# Minibinder design review: 4-carboxymuconolactone decarboxylase

The target was 4-carboxymuconolactone decarboxylase from Bacillota.

Target sequence: MANGRYEQGLKVLKELNGSEDFPPLEAIRSFYPAFADFIVSNGFADVYTRPGLDVKQRELVTLSSLITQGAADQLDFHIHAALNVGLSPTEIVELVLHCSAYVGFPKAIAALGVVMRIFKERGVQI

Starting binder: SELFRRLQQAVDDHERLRDDAYEAAGLDPDSVNLEEIPPAARREIDRARIRAFRLFYEVVAAN

Predicted starting complex, target first:
Amino acid sequence: MANGRYEQGLKVLKELNGSEDFPPLEAIRSFYPAFADFIVSNGFADVYTRPGLDVKQRELVTLSSLITQGAADQLDFHIHAALNVGLSPTEIVELVLHCSAYVGFPKAIAALGVVMRIFKERGVQI
Amino acid sequence: SELFRRLQQAVDDHERLRDDAYEAAGLDPDSVNLEEIPPAARREIDRARIRAFRLFYEVVAAN
């Protein structure tokens, strides 16, 4: 009952975001309320609760995709999310280094820049 | 706009397809047990979800 689809999506979002305050979702809600609900119920509930990958594995996949795309804003959110769900600073740096073999050094260096800024912001050491 | 209407339709189509598949499987649509949905229906639900998110990106890119 308390763990319905939407509520499970909010739980996943809170775990990734580290808090219940998520301004990007609220911006989407002001633009298209039904799509904000769709993101929570489908993007966070239906996809993230599938048993084939755990949340840490899913964040590694997401980070790799975002590094490849060069999507800095989404990369910022998901590096925070990776730390929130228990990926170590070492694992995140190793992911970026691994990606360098596939995306090339410019994109890998840009991603590392975002990683190091966030590690500094959070007081996190390798 | 026509692109935004297509996005709205894609969202509605996904939700109806998902609800129908859950009910046909005897599952509560308010649950997240998508793995218990038959594979063919699960693939259709996933395809509809991907279409809706791709249309959303198109709406954002158009603005």
């Amino acid at each position: 009952m308390a763990n319905g689809r939407y509520e499970q999506g909010l739980k996943v979002l809170k775990e990734l975001n580290g808090s219940e305050d998520f301004p990007p979702l609220e911006a989407i809600r002001s633009f298209y309320p039904a799509f904000a609900d769709f993101i929570v119920s489908n993007g966070f509930a239906d996809v993230y609760t599938r048993p084939g990958l755990d949340v840490k594995q899913r964040e590694l996949v997401t980070l790799s995709s975002l590094i490849t795309q060069g999507a800095a804003d989404q990369l910022d959110f998901h590096i925070h999310a990776a730390l929130n769900v228990g990926l170590s600073p070492t694992e995140i740096v190793e992911l970026v280094l691994h990606c360098s073999a596939y995306v090339g050094f410019p994109k890998a260096i840009a991603a590392l820049g975002v990683v190091m800024r966030i590690f500094k912001e959070r007081g996190v050491q390798i | 706009s026509e692109l935004f209407r297509r996005l709205q339709q894609a969202v509605d189509d996904h939700e109806r397809l998902r609800d129908d598949a859950y009910e046909a499987a005897g599952l509560d649509p308010d649950s997240v047990n998508l793995e218990e949905i038959p594979p063919a229906a699960r693939r259709e639900i996933d395809r509809a979800r991907i279409r809706a998110f791709r249309l959303f990106y198109e709406v954002v890119a158009a603005n």

Every structure and binding outcome described here was computed, not measured in an experiment.

## Helix 1 against target R5, F38 and N42

The first design, E15→M in the binder's helix 1, was predicted to weaken binding, so the starting sequence remained the baseline. Binder E15 had formed a salt bridge with target R5, hydrogen-bonded to target N42 and rested against target F38. With methionine, the binder could not be placed reliably, plausibly because an uncharged side chain could not replace those polar links.

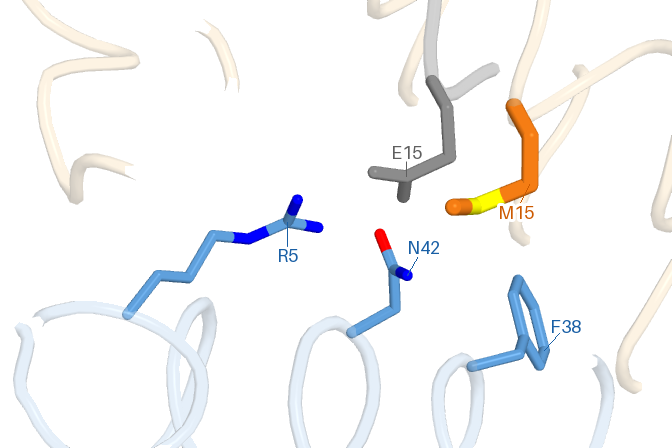
E15→M, with the old side chain in gray, the new one in orange and target R5, F38 and N42 in blue. The close-ups each come from a single predicted structure, whose polar contacts are dashed; the description keeps to bonds found in a majority of the models.

Q8→K/H14→T, both in helix 1, gave a large predicted gain and became the baseline. K8 lay against target Y32 as the glutamine had. T14 kept the histidine's contact with target F38 but gave up its hydrogen bond to target N42, which now bonded to binder R49. Binder L34 also reached target D46, and binder F53 reached target G43. The smaller threonine may have let helix 2 settle closer, though neither change was tested alone.

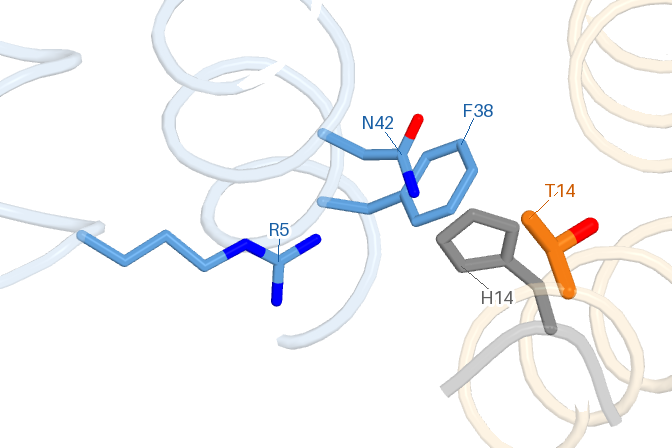
H14→T beside target R5, F38 and N42.

The design carrying E15→V/F56→Y was expected to be a much weaker binder. Valine still touched target F38 but lost the polar links to target R5 and N42. In helix 2, tyrosine kept the phenylalanine's contact with target F35 but not with I28. Binder R49 also shifted its hydrogen bond to the backbone of target N42. Either change could have caused the loss.

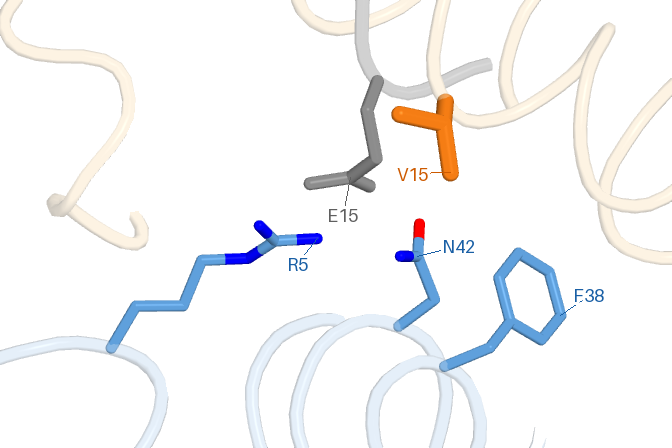
E15→V with target R5, F38 and N42.

## Helix 2 and the connecting loop

R42→D/F56→W, both in helix 2, was predicted to strengthen binding and was carried forward. Binder R42 had made no lasting contact, whereas D42 formed a salt bridge with target R50, replacing the one from binder D46. Binder R49 no longer sat near that like charge, and binder L34 gained contact with it. The broader ring of W56 added target F31 to the contacts with I28 and F35. Better charge pairing and fuller hydrophobic coverage were both plausible contributors.

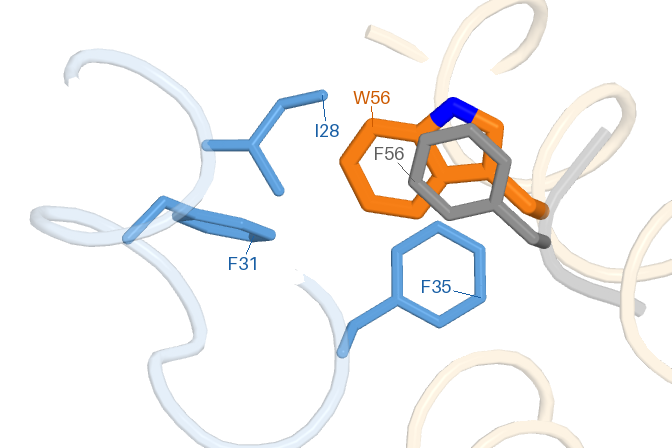
F56→W beside target I28, F31 and F35.

A large predicted loss followed V32→P/W56→F. In the loop, V32 had nestled against target R5 and A45, while proline met only target G4. Nearby, binder D30 lost a hydrogen bond to the backbone of target R5, suggesting that the rigid proline had reshaped the loop. The return to phenylalanine also gave up target F31.

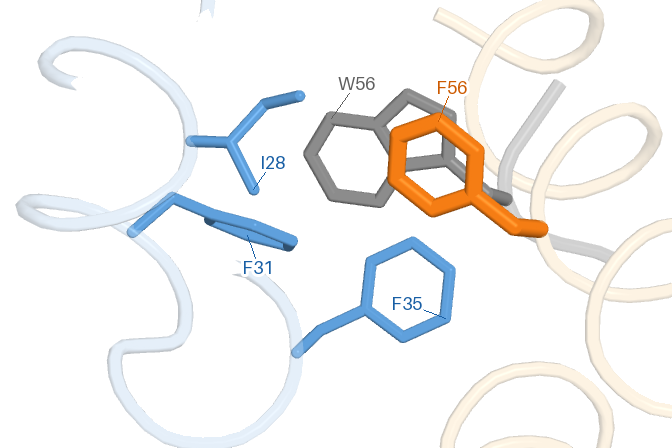
W56→F with target I28, F31 and F35.

## Side chains along both helices

E15→Y/R18→K was predicted to weaken binding sharply. These helix 1 neighbors had held complementary salt bridges, E15 with target R5 and R18 with target D46, and no dependable binding arrangement emerged after the changes. Tyrosine removed a negative charge, while lysine kept a positive one but lacked arginine's reach and broad hydrogen-bonding tip. Both may have disturbed the polar network.

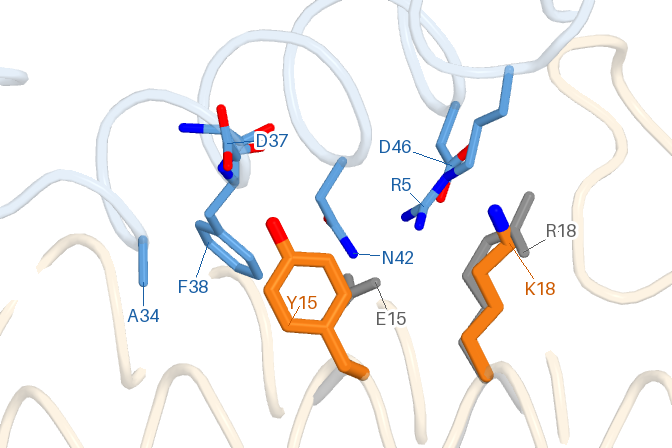
R18→K and E15→Y laid onto the earlier design's pose, with target R5, F38, N42 and D46 among the residues drawn.

With L7→S/R18→I, also in helix 1, the expected result was a much weaker binder. L7 had lain against target Y32 and F35, an aromatic surface poorly suited to a small polar serine. Isoleucine could not reproduce the salt bridge from R18 to target D46. The new complex was too uncertain to show which change mattered more.

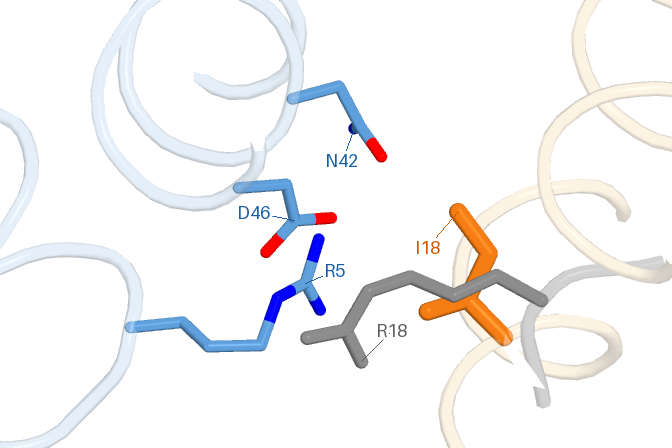
R18→I near target R5, N42 and D46.

The single change Y57→L in helix 2 brought a large predicted loss. Y57 had no persistent contact with the target, yet the leucine design could not be positioned with confidence. The contacts did not explain this result.

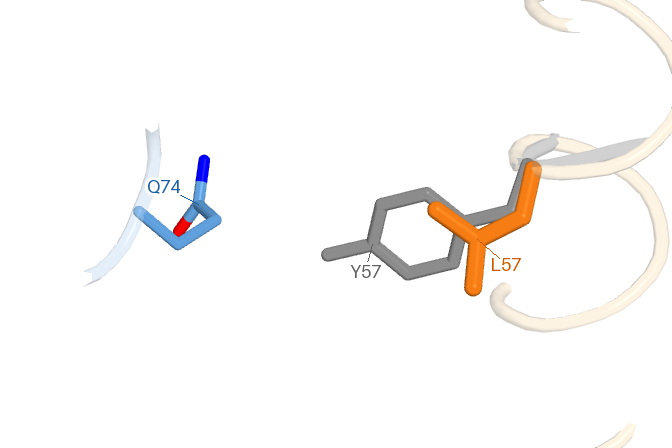
Y57→L laid onto the earlier design's pose, with target Q74.

## The interface edges and the end of helix 2

K8→D/L34→M was predicted to weaken binding. In helix 1, aspartate replaced the lysine's packing against target Y32 with a hydrogen bond. In the loop, methionine touched target D46 and R50 just as leucine had. The aromatic ring may have been better served by lysine's long carbon chain, but the paired changes left that uncertain.

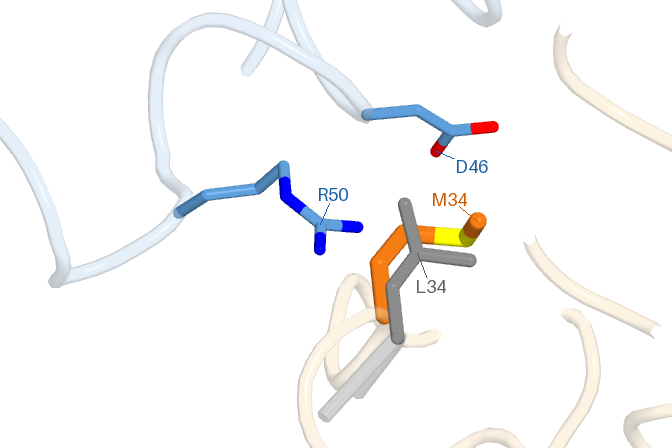
L34→M beside target D46 and R50.

On its own, W56→F produced a predicted loss. Phenylalanine retained target I28 and F35 but no longer reached F31, supporting a contribution from tryptophan's larger ring. The loss was smaller than for V32→P/W56→F on the same baseline, which implied that the proline had carried a cost of its own.

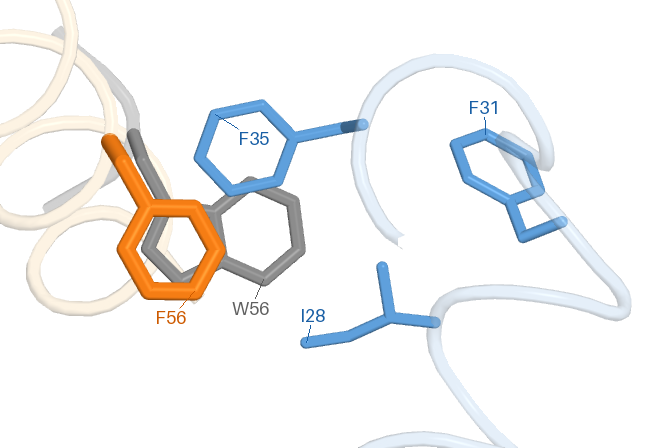
W56→F against target I28, F31 and F35.

Y57→D was predicted to strengthen binding and joined the baseline. Like the tyrosine, aspartate made no sustained contact with the target, and the only difference elsewhere was that binder L34 lost touch with target R50. Nothing in these contacts accounted for the opposite outcomes of aspartate and leucine at this position.

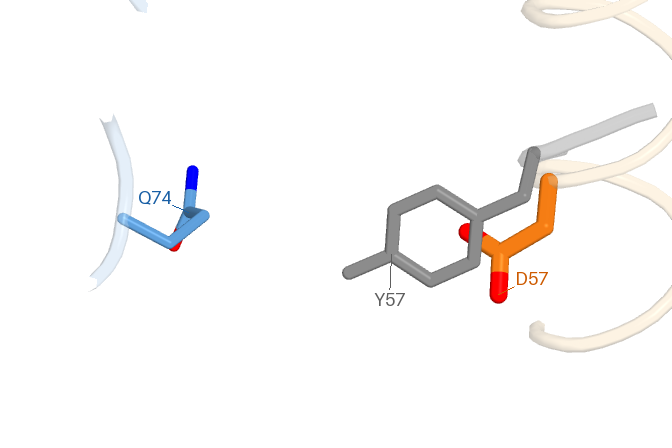
Y57→D shown with target Q74.

The N33→D/W56→M design was expected to be a weaker binder. Loop residue N33 had only grazed target T49, and aspartate found no regular partner. M56 touched target F35 and I39 but left I28 and F31. Other hydrophobic contacts rearranged, with binder L7 losing target Y32 and binder F53 losing target F35, which binder F4 and K8 now met. A flexible chain seemed a poor substitute for the flat indole ring.

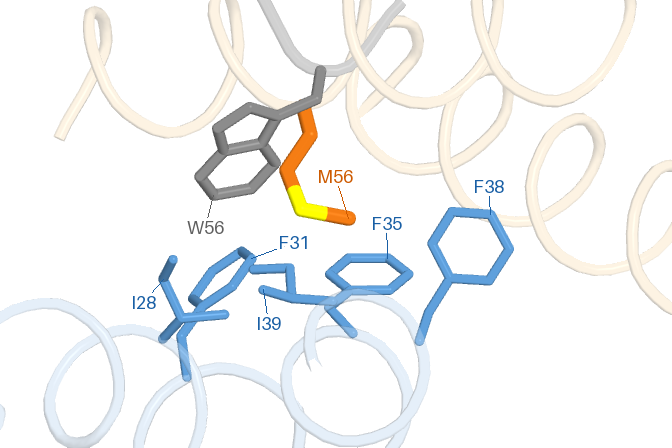
W56→M among target I28, F31, F35, F38 and I39.

## The loop and the start of helix 1

N33→K/L34→M left predicted binding about the same and was not adopted. K33 lost the asparagine's faint contact with target T49. M34 reached target D46 and R50, which leucine did not consistently touch in this baseline, and binder V32 picked up target Q8. These extra loop contacts brought no evident net benefit.

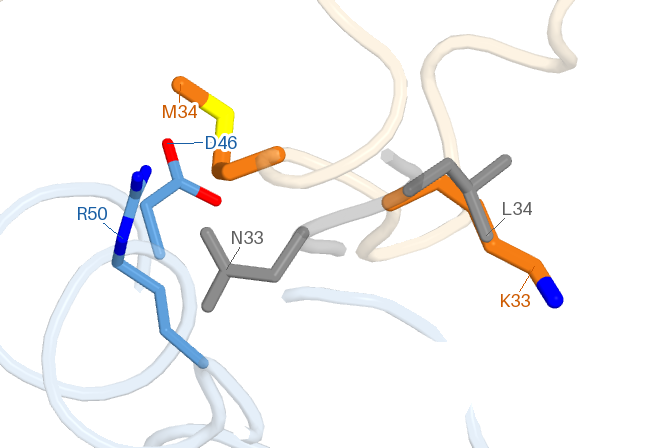
L34→M and N33→K with target D46 and R50, the old binder laid onto the new pose.

For K8→E/N33→I, the predicted loss was large. The binder shifted on the target, and E8 merely brushed target I109 where lysine had rested on target Y32. I33 had no stable partner, while binder D30 lost its packing against target G4 and a hydrogen bond to the backbone of target R5. Both designs with an acid at position 8 had now fared worse, although each carried a second change.

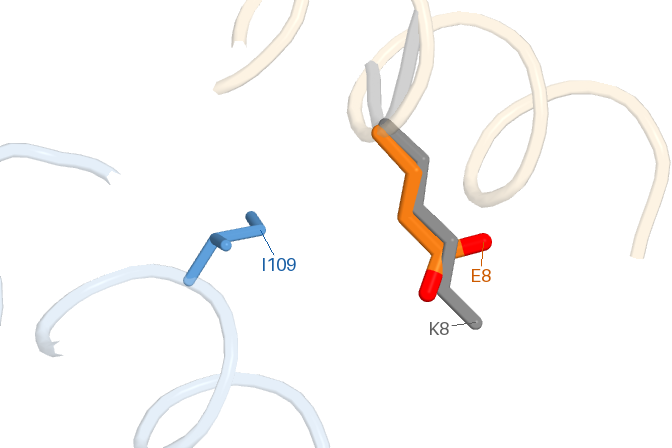
K8→E with target I109, the old binder laid onto the new pose.

## The hydrophobic face

V11→W/R49→V was expected to make a much weaker binder. V11 in helix 1 had fitted against target F35 and F38, while R49 in helix 2 had hydrogen-bonded to target N42 and leaned on target V47. No trustworthy pose was obtained. Tryptophan may have overfilled a space suited to valine, and valine at position 49 could not supply the side-chain hydrogen bond.

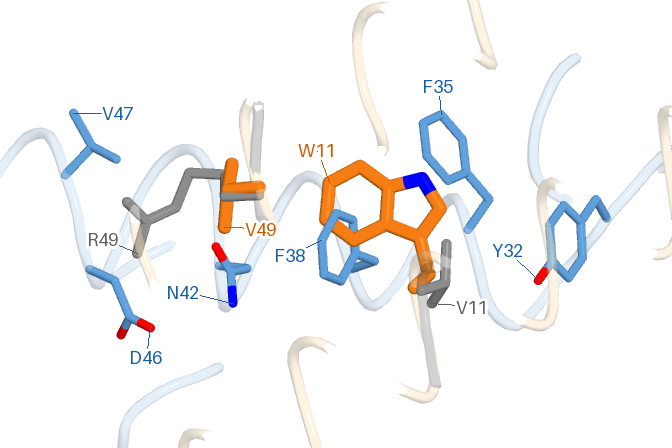
V11→W and R49→V laid onto the earlier design's pose, with target Y32, F35, F38, N42, D46 and V47.

W56→L was predicted to weaken binding. Leucine touched only target I39, giving up the tryptophan's contacts with target I28, F31 and F35. As in the methionine design, binder L7 lost target Y32 and binder F53 lost target F35. Hydrophobicity alone appeared insufficient here without the breadth to span the patch.

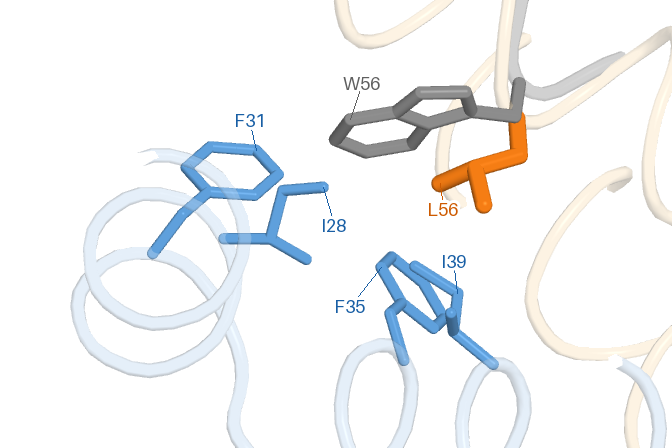
W56→L beside target I28, F31, F35 and I39.

## Contacts around target G4 and R5

F4→W/V32→E led to a large predicted loss. Near the start of helix 1, W4 preserved the contacts with target F31 and Y32, although binder K8 lost the latter. E32 left the valine's site on target R5 and A45 for target G4. Binder D30 moved toward target N3, trading a hydrogen bond to the target's R5 backbone for one with G4. The resemblance to the proline design pointed to the loop, without excluding a cost from W4.

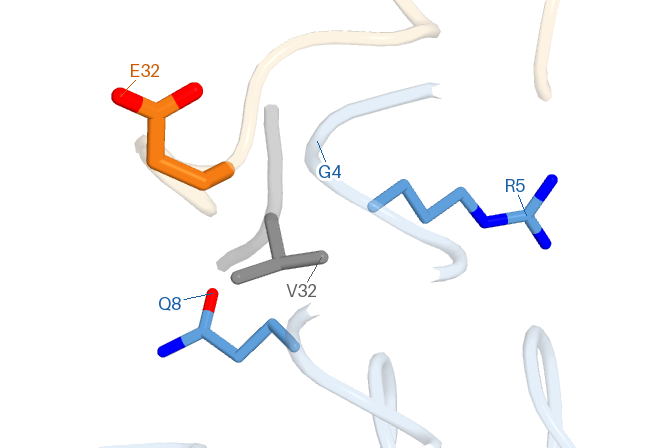
V32→E with target G4, R5 and Q8, the old binder laid onto the new pose.

R18→W/W56→Y was predicted to weaken binding greatly. W18 still lay against target R5 and D46 and made hydrogen bonds to target N42 and D46, but the salt bridge was gone. Y56 retained only target F35. The loop also rearranged, with binder D30 losing its hold on target G4 and R5 as binder P29 and V32 met G4. The new contacts apparently did not make up for those lost.

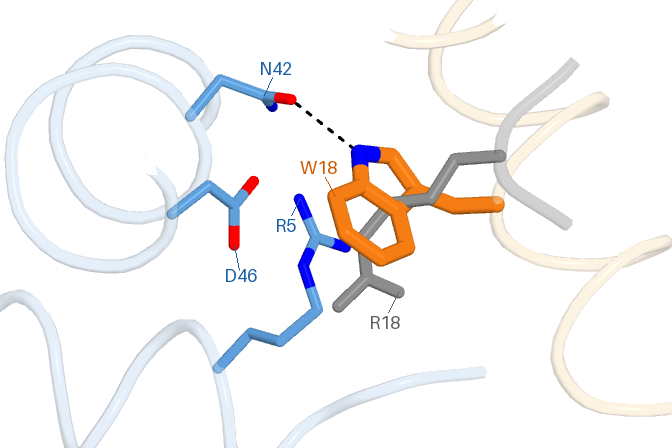
R18→W beside target R5, N42 and D46.

A much weaker binder was expected from R18→Q/V32→A. Glutamine removed the like-charge pairing between binder R18 and target R5 and hydrogen-bonded to target R5, N42 and D46. However, it gave up the salt bridge to target D46, which binder R49 took over, and binder E15 lost its polar links to target R5 and N42. The short A32 scarcely reached target R5 and missed A45. Both a disrupted polar network and looser loop packing may have contributed.

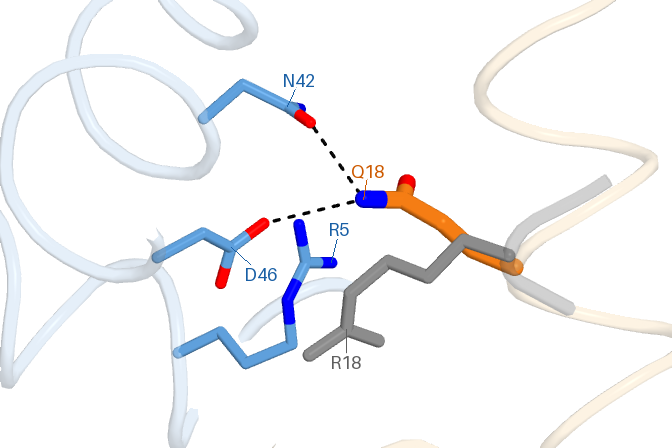
R18→Q with target R5, N42 and D46.

## The whole interface

The best design combined Q8→K/H14→T/R42→D/F56→W/Y57→D. It was expected to be a much stronger binder than the starting sequence, and its interface was modelled with confidence.

Final binder: SELFRRLKQAVDDTERLRDDAYEAAGLDPDSVNLEEIPPAADREIDRARIRAFRLWDEVVAAN

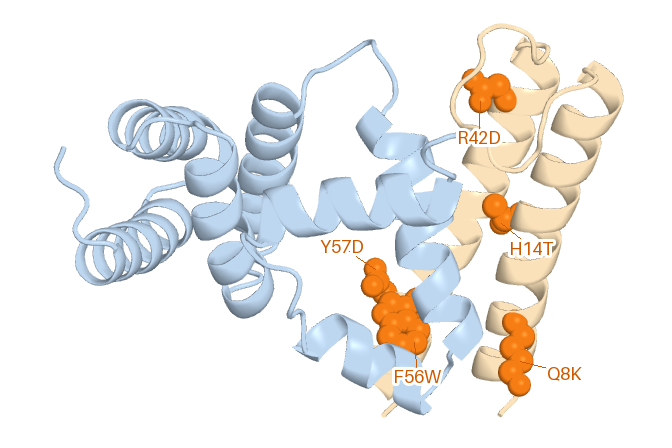
The final complex, with the target in pale blue, the binder in pale orange and side chains that differ from the start as orange spheres.

The predictions favored broad hydrophobic coverage of target I28, F31, Y32, F35, F38 and I39, supplied by binder F4, L7, V11, A52, F53 and W56. The clearest preference was for tryptophan at position 56, where phenylalanine and leucine each gave a predicted loss alone. Binder K8 and T14, against target Y32 and F38 respectively, were favored as a pair.

Beside that face, the predictions favored complementary charges: binder E15 with target R5, binder R18 with target D46, and binder D42 with target R50, with binder R49 hydrogen-bonding to target N42. In the loop, they favored D30 on the backbone of target R5 and a compact valine at position 32. Aspartate was preferred at binder position 57, for no reason visible in the contacts.

The predictions argued against replacing E15 or R18, shrinking W56, or placing leucine at position 57. On the evidence of paired changes, which was also all there was for R18, they disfavored serine at binder position 7, an acid at 8, a bulky ring at 11, valine at 49, and proline, glutamate or alanine at 32.